The target is bacterial 3-dehydroquinate dehydratase, in this sequence: MKILILHGPNLNLIGKISAKNKETVTLDKINKSMKKFCNGKNLELKIFQTHKVFQAINFLQRNRNYSKKLIFTPMSWSLYEHSLLETIKVCNYNLMQVSFNEGYALSDFNKSIFNSCSTKNFINHPLSVYEDALSYMLKTMK
The binder is an 88-residue minibinder, which starts as: PSAAEKQAAYEELLDAYNDLMQAFEVAADNQGIDLSSPEDKEKAEQLLREMSAGLSEDLQKLAFRAGKYDLAGQYDQAEELARQAVEQ

Structure prediction before any mutation:
């Protein structure tokens, strides 16, 4: 099973938020946790993080035939980035939307423009939420 | 080669090509190279040559032939060129 992972703006700086929460979460730890979860489970991940919208659009368009399975953490793009919403719809992505809780929430996930096209929303701690999404996909999409 | 083997070769080539073009786009942007400008065409070509050096010959040829279509968002045309490269 091939899965695209798109990380939105500022997720590369989650360590600053984590320090305020007296934790040591980093984007590197998040990505390593996903790769560790995939060990021995027929899963291939393609991971990209950017704060530049045109790069995110191109990533989704270029990879539209690699996989339709997308885990997307939109961050602030959830409030305003309609061009990504259009790209996800036009390319017919099966969207798993990720948001954070426990002092890591920076945007109101109830207002996310991606809620209109997401198959399922996942809300948890940054080190847990991606395993939630991957576990769901393993159980329902084989 | 079988039809299944050709399809697998196509998917592998296209996957590597898409990764190369994404990395090229990021690198060009970081260096202030305008990929839509005729003025920057030679800089862009040199960067792509450098980034593709040491990769497979098929991938290097595909980057040269398909790159302008990819950068224009004409991904169907770039994919067709990748399919043709496997068939030859």
């Amino acid at each position: 099973m091939k899965i695209l992972i798109l990380h939105g703006p500022n997720l590369n700086l989650i360590g600053k938020i984590s320090a305020k929460n007296k934790e040591t979460v980093t984007l590197d730890k998040i990505n390593k946790s996903m790769k560790k979860f995939c060990n021995g489970k027929n899963l291939e991940l393609k991971i990209f993080q950017t704060h530049k919208v045109f790069q995110a659009i191109n990533f989704l368009q270029r990879n539209r035939n690699y996989s339709k399975k997308l885990i997307f953490t939109p961050m602030s793009w959830s409030l305003y980035e309609h061009s990504l919403l259009e790209t996800i719809k036009v390319c017919n992505y099966n969207l798993m939307q990720v948001s954070f809780n426990e002092g890591y929430a920076l945007s109101d996930f109830n207002k996310s423009i991606f809620n209109s096209c997401s198959t399922k929303n996942f809300i948890n701690h940054p080190l847990s939420v991606y395993e939630d999404a991957l576990s769901y996909m393993l159980k329902t999409m084989k | 080669p079988s039809a299944a083997e050709k399809q697998a070769a196509y998917e592998e080539l296209l996957d590597a090509y898409n990764d190369l073009m994404q990395a090229f786009e990021v690198a060009a942007d970081n260096q202030g190279i305008d990929l839509s400008s005729p003025e920057d065409k030679e800089k862009a070509e040199q960067l792509l040559r450098e980034m593709s050096a040491g990769l497979s010959e098929d991938l290097q040829k595909l980057a040269f032939r398909a790159g302008k279509y990819d950068l224009a968002g004409q991904y169907d045309q770039a994919e067709e060129l990748a399919r043709q490269a496997v068939e030859q």

Every structure here is a computed model, and every effect on binding is read from a computational score of the interface, not from an experiment.

What happens if two binder residues that don't touch the target are changed together, Ala16→Glu in helix 1 and Lys41→Arg in helix 2? The pair is predicted to be strongly harmful, so the starting design remains the working design. Neither original side chain has a steady contact with the target, and the model finds no reliable placement for the variant. The contacts therefore don't explain the loss, and the trial can't say which substitution matters.

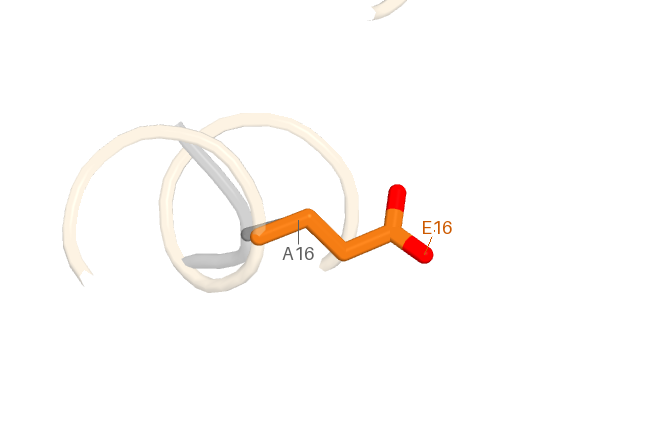
Ala16→Glu laid onto the earlier pose, with the old side chain in gray and the new one in orange; no target residue (blue in these close-ups) is near enough to be drawn. The close-ups each come from a single predicted structure, whose polar contacts are dashed; the text counts only contacts that most of the models share.

Does the hydroxyl of the binder's Tyr69, in helix 3, matter? Tyr69→Phe removes it and keeps the aromatic ring. The substitution is predicted to be harmless, with no real change either way, and the working design stays as it is. Neither side chain makes a steady contact with the target, which fits an interface that hardly notices the swap.

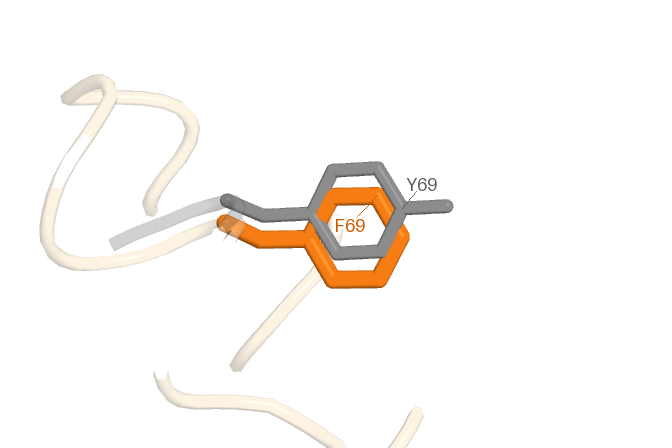
Tyr69→Phe, with no target residue close enough to be drawn.

How does the binder respond to Met21→Ile in helix 1 combined with Glu79→Gln in helix 4? Together they are predicted to be strongly harmful, and the working design is kept. Met21 only grazes the target's Arg62, but Glu79 forms a salt bridge with the target's Arg64 and a hydrogen bond to its Asn65. Glutamine is close to glutamate in size but has no charge, so losing the salt bridge may contribute. The variant has no dependable pose, and the two effects can't be separated here.

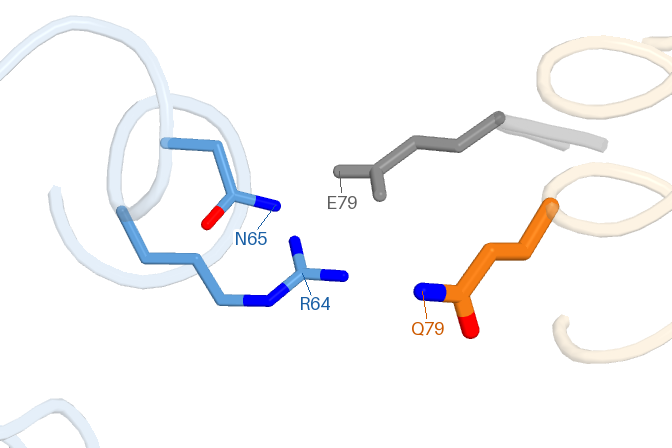
Glu79→Gln laid onto the earlier pose, beside the target's Arg64 and Asn65.

Is a negative charge needed at position 15 of the binder, in helix 1? Asp15→Ser replaces the acid with a small, neutral, polar side chain. The substitution is predicted to be helpful, and it joins the working design. Asp15 has a salt bridge with the target's Lys46 and packs against its Tyr66. Ser15 keeps the packing and trades the salt bridge for a hydrogen bond to Lys46. One possible reason is that the binder's Asp19 also pairs with Lys46, leaving a second acid with less to add.

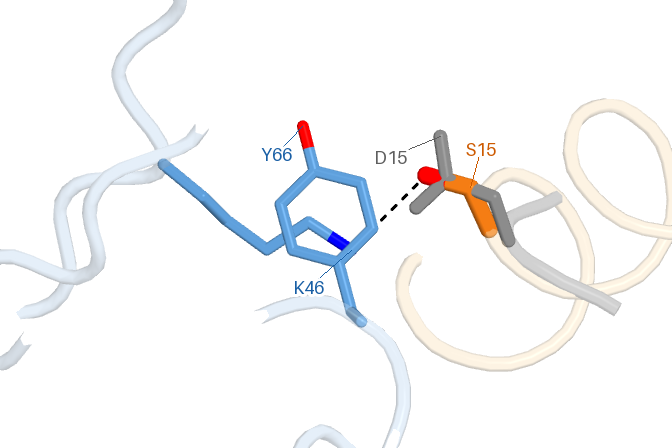
Asp15→Ser, beside the target's Lys46 and Tyr66.

What if Met21→Leu is paired with a full charge reversal, Glu79→Lys? This combination is predicted to be strongly harmful, so the design with Ser15 stands. Before the change, Glu79 pairs with the target's Arg64 and hydrogen-bonds to Asn65; afterwards, the model offers no trustworthy pose. A lysine facing an arginine would probably repel it, though the change at Met21 could also be at fault.

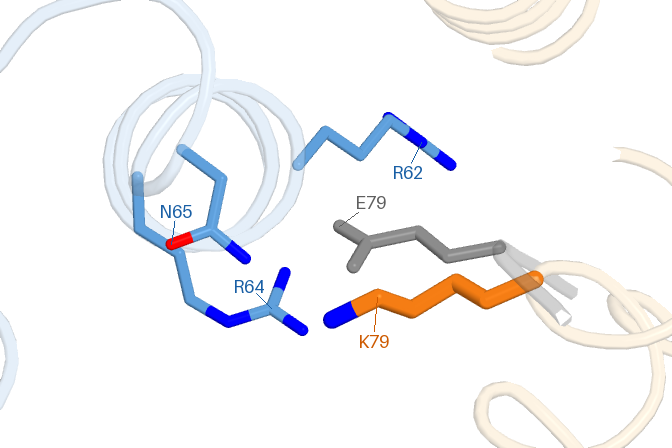
Glu79→Lys laid onto the earlier pose, near the target's Arg62, Arg64 and Asn65.

Can the binder take Tyr17→Phe in helix 1 together with Ser36→Lys in a loop? The pair is predicted to be strongly harmful, and the working design doesn't change. Neither Tyr17 nor Ser36 has a steady contact with the target, and the altered binder can't be placed with confidence. Nothing at the interface accounts for the drop, and neither substitution can be singled out.

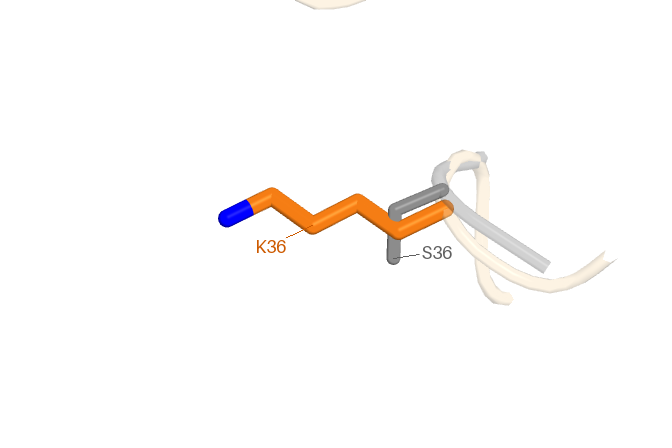
Ser36→Lys laid onto the earlier pose, with no target residue close enough to be drawn.

What does position 79 do with a greasy side chain? Glu79→Leu, made alone, is predicted to be strongly harmful, and glutamate stays. Glu79 gives the target's Arg64 a charged partner and Asn65 a hydrogen bond. Leucine can offer neither, which probably explains much of the loss, although the lack of a reliable pose hides what replaces those contacts.

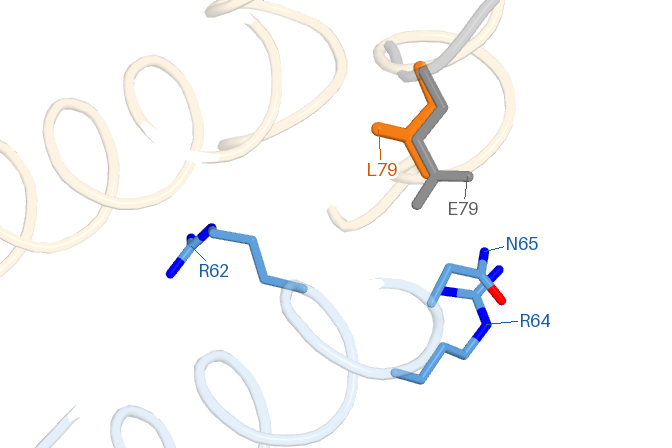
Glu79→Leu, near the target's Arg62, Arg64 and Asn65.

Two neighbors on helix 1 change next: what do Asn18→Ser and Gln22→Leu do together? They are predicted to be strongly harmful, and the working design keeps both original residues. Asn18 hydrogen-bonds to the backbone of the target's Arg62 and packs against that residue, whereas Ser18 has only glancing contact with Lys46, Arg62 and Asn63. Leu22 still packs against the target's Phe48 and Phe59, as Gln22 does. The visible loss is therefore at position 18, perhaps because serine is shorter, but the trial doesn't isolate it.

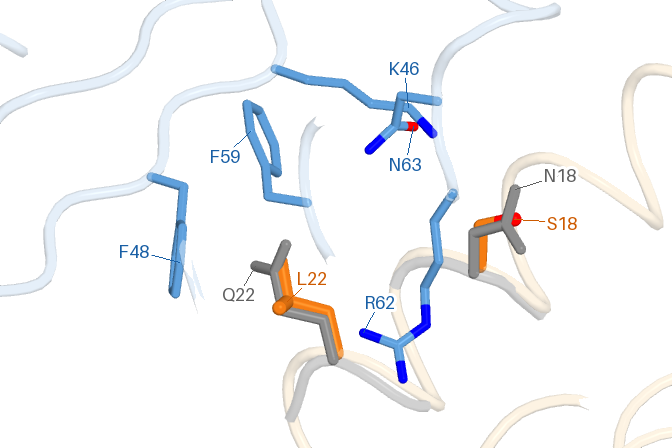
Asn18→Ser and Gln22→Leu, among the target's Lys46, Phe48, Phe59, Arg62 and Asn63.

Would a larger, nonpolar residue serve better at the same place? Asn18→Leu, on its own, is predicted to be harmful, though less severely than the previous pair, and Asn18 is retained. Leu18 still packs against the target's Arg62 but loses the hydrogen bond to its backbone, as a side chain with no polar group must. Elsewhere, the binder's Glu79 gives up its salt bridge with Arg64 and packs against Asn65 instead, which may add to the cost.

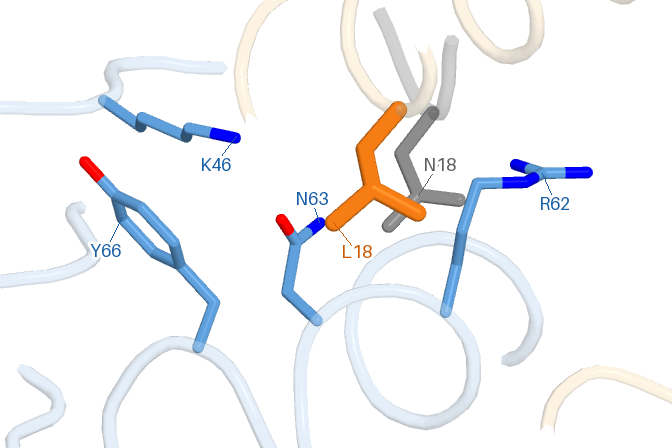
Asn18→Leu, near the target's Lys46, Arg62, Asn63 and Tyr66.

Ala16→Glu returns, this time with Gly67→Met in helix 3: how does this pair do? It is predicted to be helpful, and both substitutions enter the working design. Neither position has a steady contact with the target before or after, so the contacts leave the gain unexplained. The credit belongs to the pair. The result also shows that Glu16 can be tolerated, at least in this company.

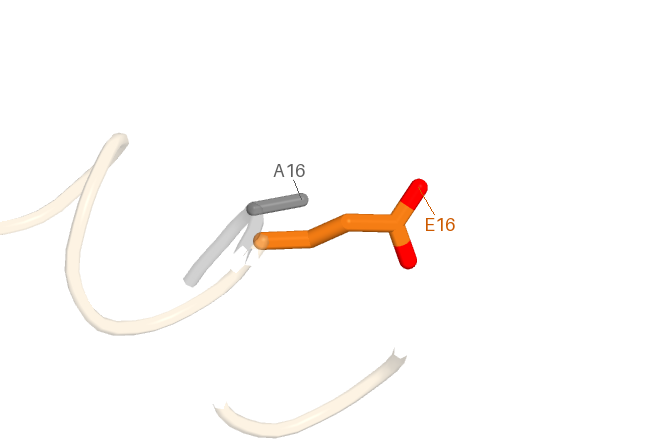
Ala16→Glu, with no target residue close enough to be drawn.

What does Met21→Leu do when nothing else changes? By itself it is predicted to be strongly harmful, so methionine stays. That is a surprise for a swap between two nonpolar side chains, at a position that does little more than brush the target's Arg62. The variant has no reliable pose, and the contacts give no clear reason for so large an effect.

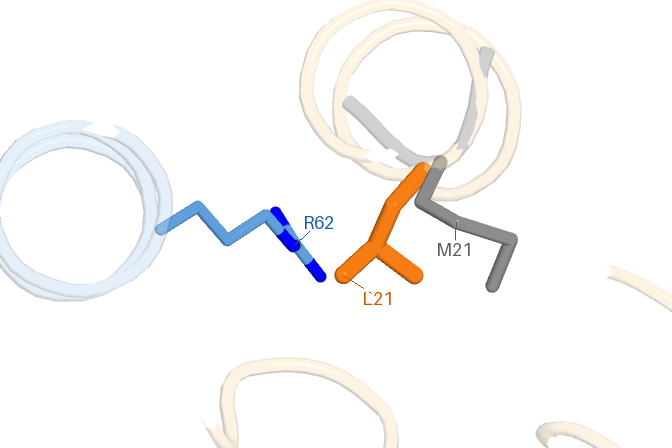
Met21→Leu laid onto the earlier pose, beside the target's Arg62.

And Glu79→Gln, also tested alone? It is predicted to be strongly harmful, and the working design still carries Glu79. In the current model, this residue's listed contact is its salt bridge with the target's Arg64. Glutamine keeps the approximate size and the polarity but not the charge, so the charge itself is probably what counts. Once more, the model can't settle the variant against the target.

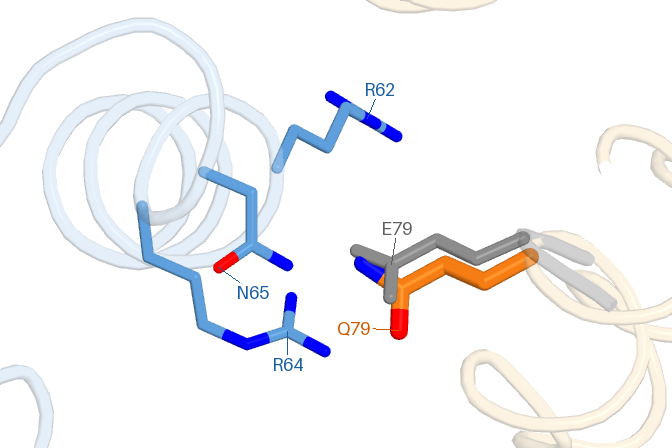
Glu79→Gln laid onto the earlier pose, near the target's Arg62, Arg64 and Asn65.

What if two acids facing the target's arginines go at once, through Asp70→Arg in helix 3 and Glu79→Tyr in helix 4? The double change is predicted to be strongly harmful, and both acids remain. Asp70 pairs with the target's Arg62, and Glu79 with Arg64. The first substitution puts positive near positive and the second removes a negative charge, so lost charge pairing is a likely cause. Their shares can't be told apart, and no confident pose emerges.

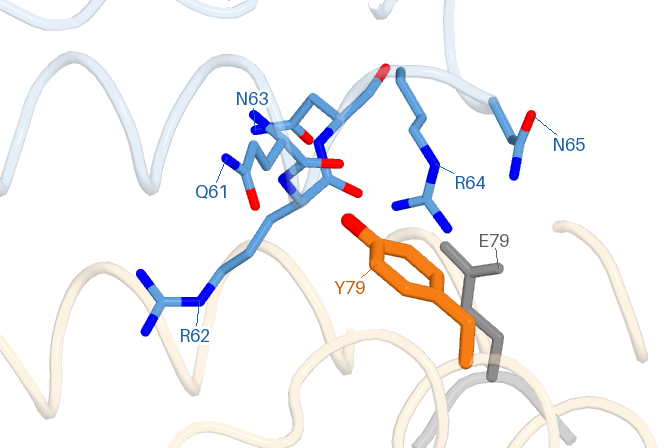
Glu79→Tyr laid onto the earlier pose, near the target's Gln61, Arg62, Asn63, Arg64 and Asn65.

Can trimming a side chain away from the interface matter? Leu71→Val, in helix 3, makes a nonpolar residue slightly smaller. It is predicted to be helpful, and Val71 is carried forward. Neither version steadily touches the target. The one listed difference is elsewhere: the binder's Asp29 now also packs against the target's Phe54. That may be part of the gain, but how position 71 brings it about isn't clear.

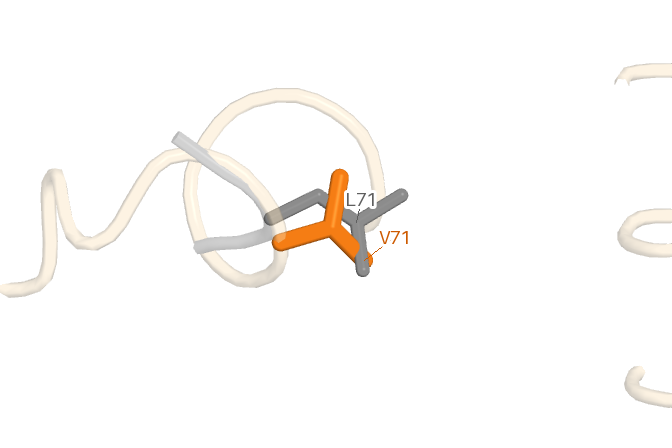
Leu71→Val, with no target residue close enough to be drawn.

How do Gln22→Tyr in helix 1 and Glu79→Gly in helix 4 fare together? They are predicted to be strongly harmful, and the working design is unchanged. Gln22 packs against the target's Phe48 and Phe59, while Glu79 holds its salt bridge with Arg64. Glycine has no side chain to replace that charge, a plausible reason for the loss. Whether the bulkier tyrosine also hurts can't be judged, since the variant lacks a dependable pose.

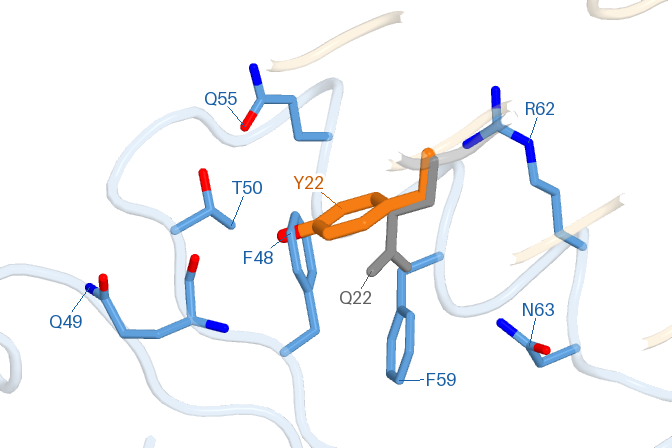
Gln22→Tyr laid onto the earlier pose, near target residues including Phe48, Phe59 and Arg62.

What about Glu11→Asp, a shorter acid, alongside Glu25→Arg, a reversed charge, both in helix 1? The pair is predicted to be strongly harmful and is not kept. Glu11 makes only slight contact with the target's Lys2. Glu25 does far more: it packs against Phe54, Gln55 and Asn58, hydrogen-bonds to Asn58 and forms a salt bridge with Arg62. Arginine would be expected to repel Arg62, but this trial alone can't assign the blame.

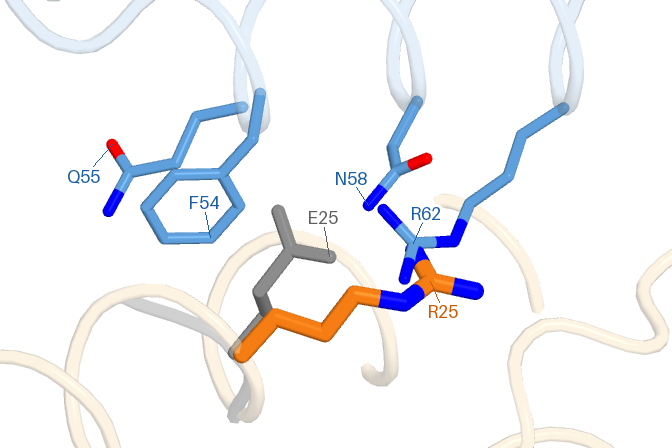
Glu25→Arg laid onto the earlier pose, beside the target's Phe54, Gln55, Asn58 and Arg62.

Is Glu25→Arg enough to cause trouble without the change at position 11? Yes: alone, it is predicted to be strongly harmful, and Glu25 stays. The same contacts are at stake, and replacing an acid with a base opposite the target's Arg62 likely turns attraction into repulsion. The model again gives no reliable pose, so the new contacts remain unknown.

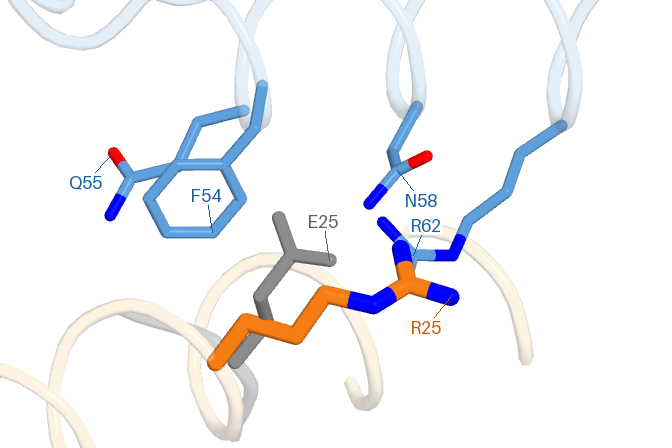
Glu25→Arg alone, laid onto the earlier pose, beside the target's Phe54, Gln55, Asn58 and Arg62.

The best design overall carries Asp15→Ser, Ala16→Glu, Gly67→Met and Leu71→Val, which together are predicted to be strongly helpful relative to the start: PSAAEKQAAYEELLSEYNDLMQAFEVAADNQGIDLSSPEDKEKAEQLLREMSAGLSEDLQKLAFRAMKYDVAGQYDQAEELARQAVEQ

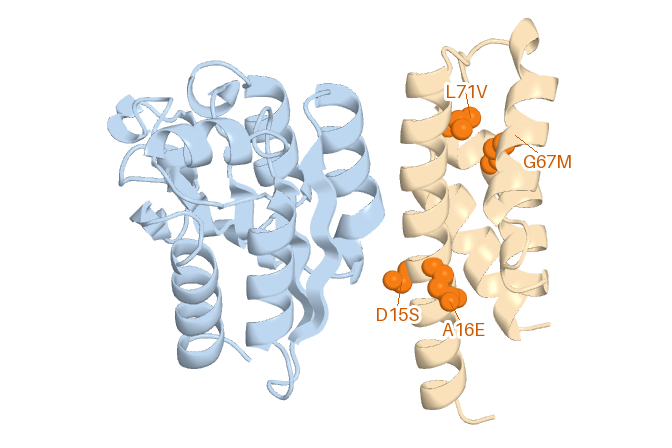
The whole final complex, with the target in pale blue, the binder in pale orange and the side chains that differ from the start as orange spheres.

What does this target want from a binder? Above all, the predictions favor acids facing its basic residues. In the final model, the binder's Glu25 and Asp70 pair with Arg62, Asp76 and Glu79 with Arg64, Asp19 with Lys46, and Asp29 with Lys52. The evidence is firmest at two of these positions. Glu79 fails when changed alone to glutamine or leucine, and Glu25 fails when changed alone to arginine. Asp70 was altered only alongside Glu79, so its own importance is less certain, and Asp19, Asp29 and Asp76 were never tested.

More acid isn't always better, though. At position 15, a small polar serine is predicted to beat aspartate while still hydrogen-bonding to Lys46 and packing against Tyr66. Position 18 favors asparagine, which reaches the backbone of Arg62; leucine loses that bond, and serine did badly in a pair. Around Phe48 and Phe59, Gln22 and Val26 supply packing, but the substitutions at 22 were never tried alone.

Some advice rests on outcomes more than on reasons. The predictions favor leaving Met21 alone, and they favor Val71 and the Glu16 and Met67 pair, even though none of these has a strong contact that explains it. The things to avoid are neutral or positive side chains at 79, a positive one at 25, and the assumption that a residue far from the target is free to change.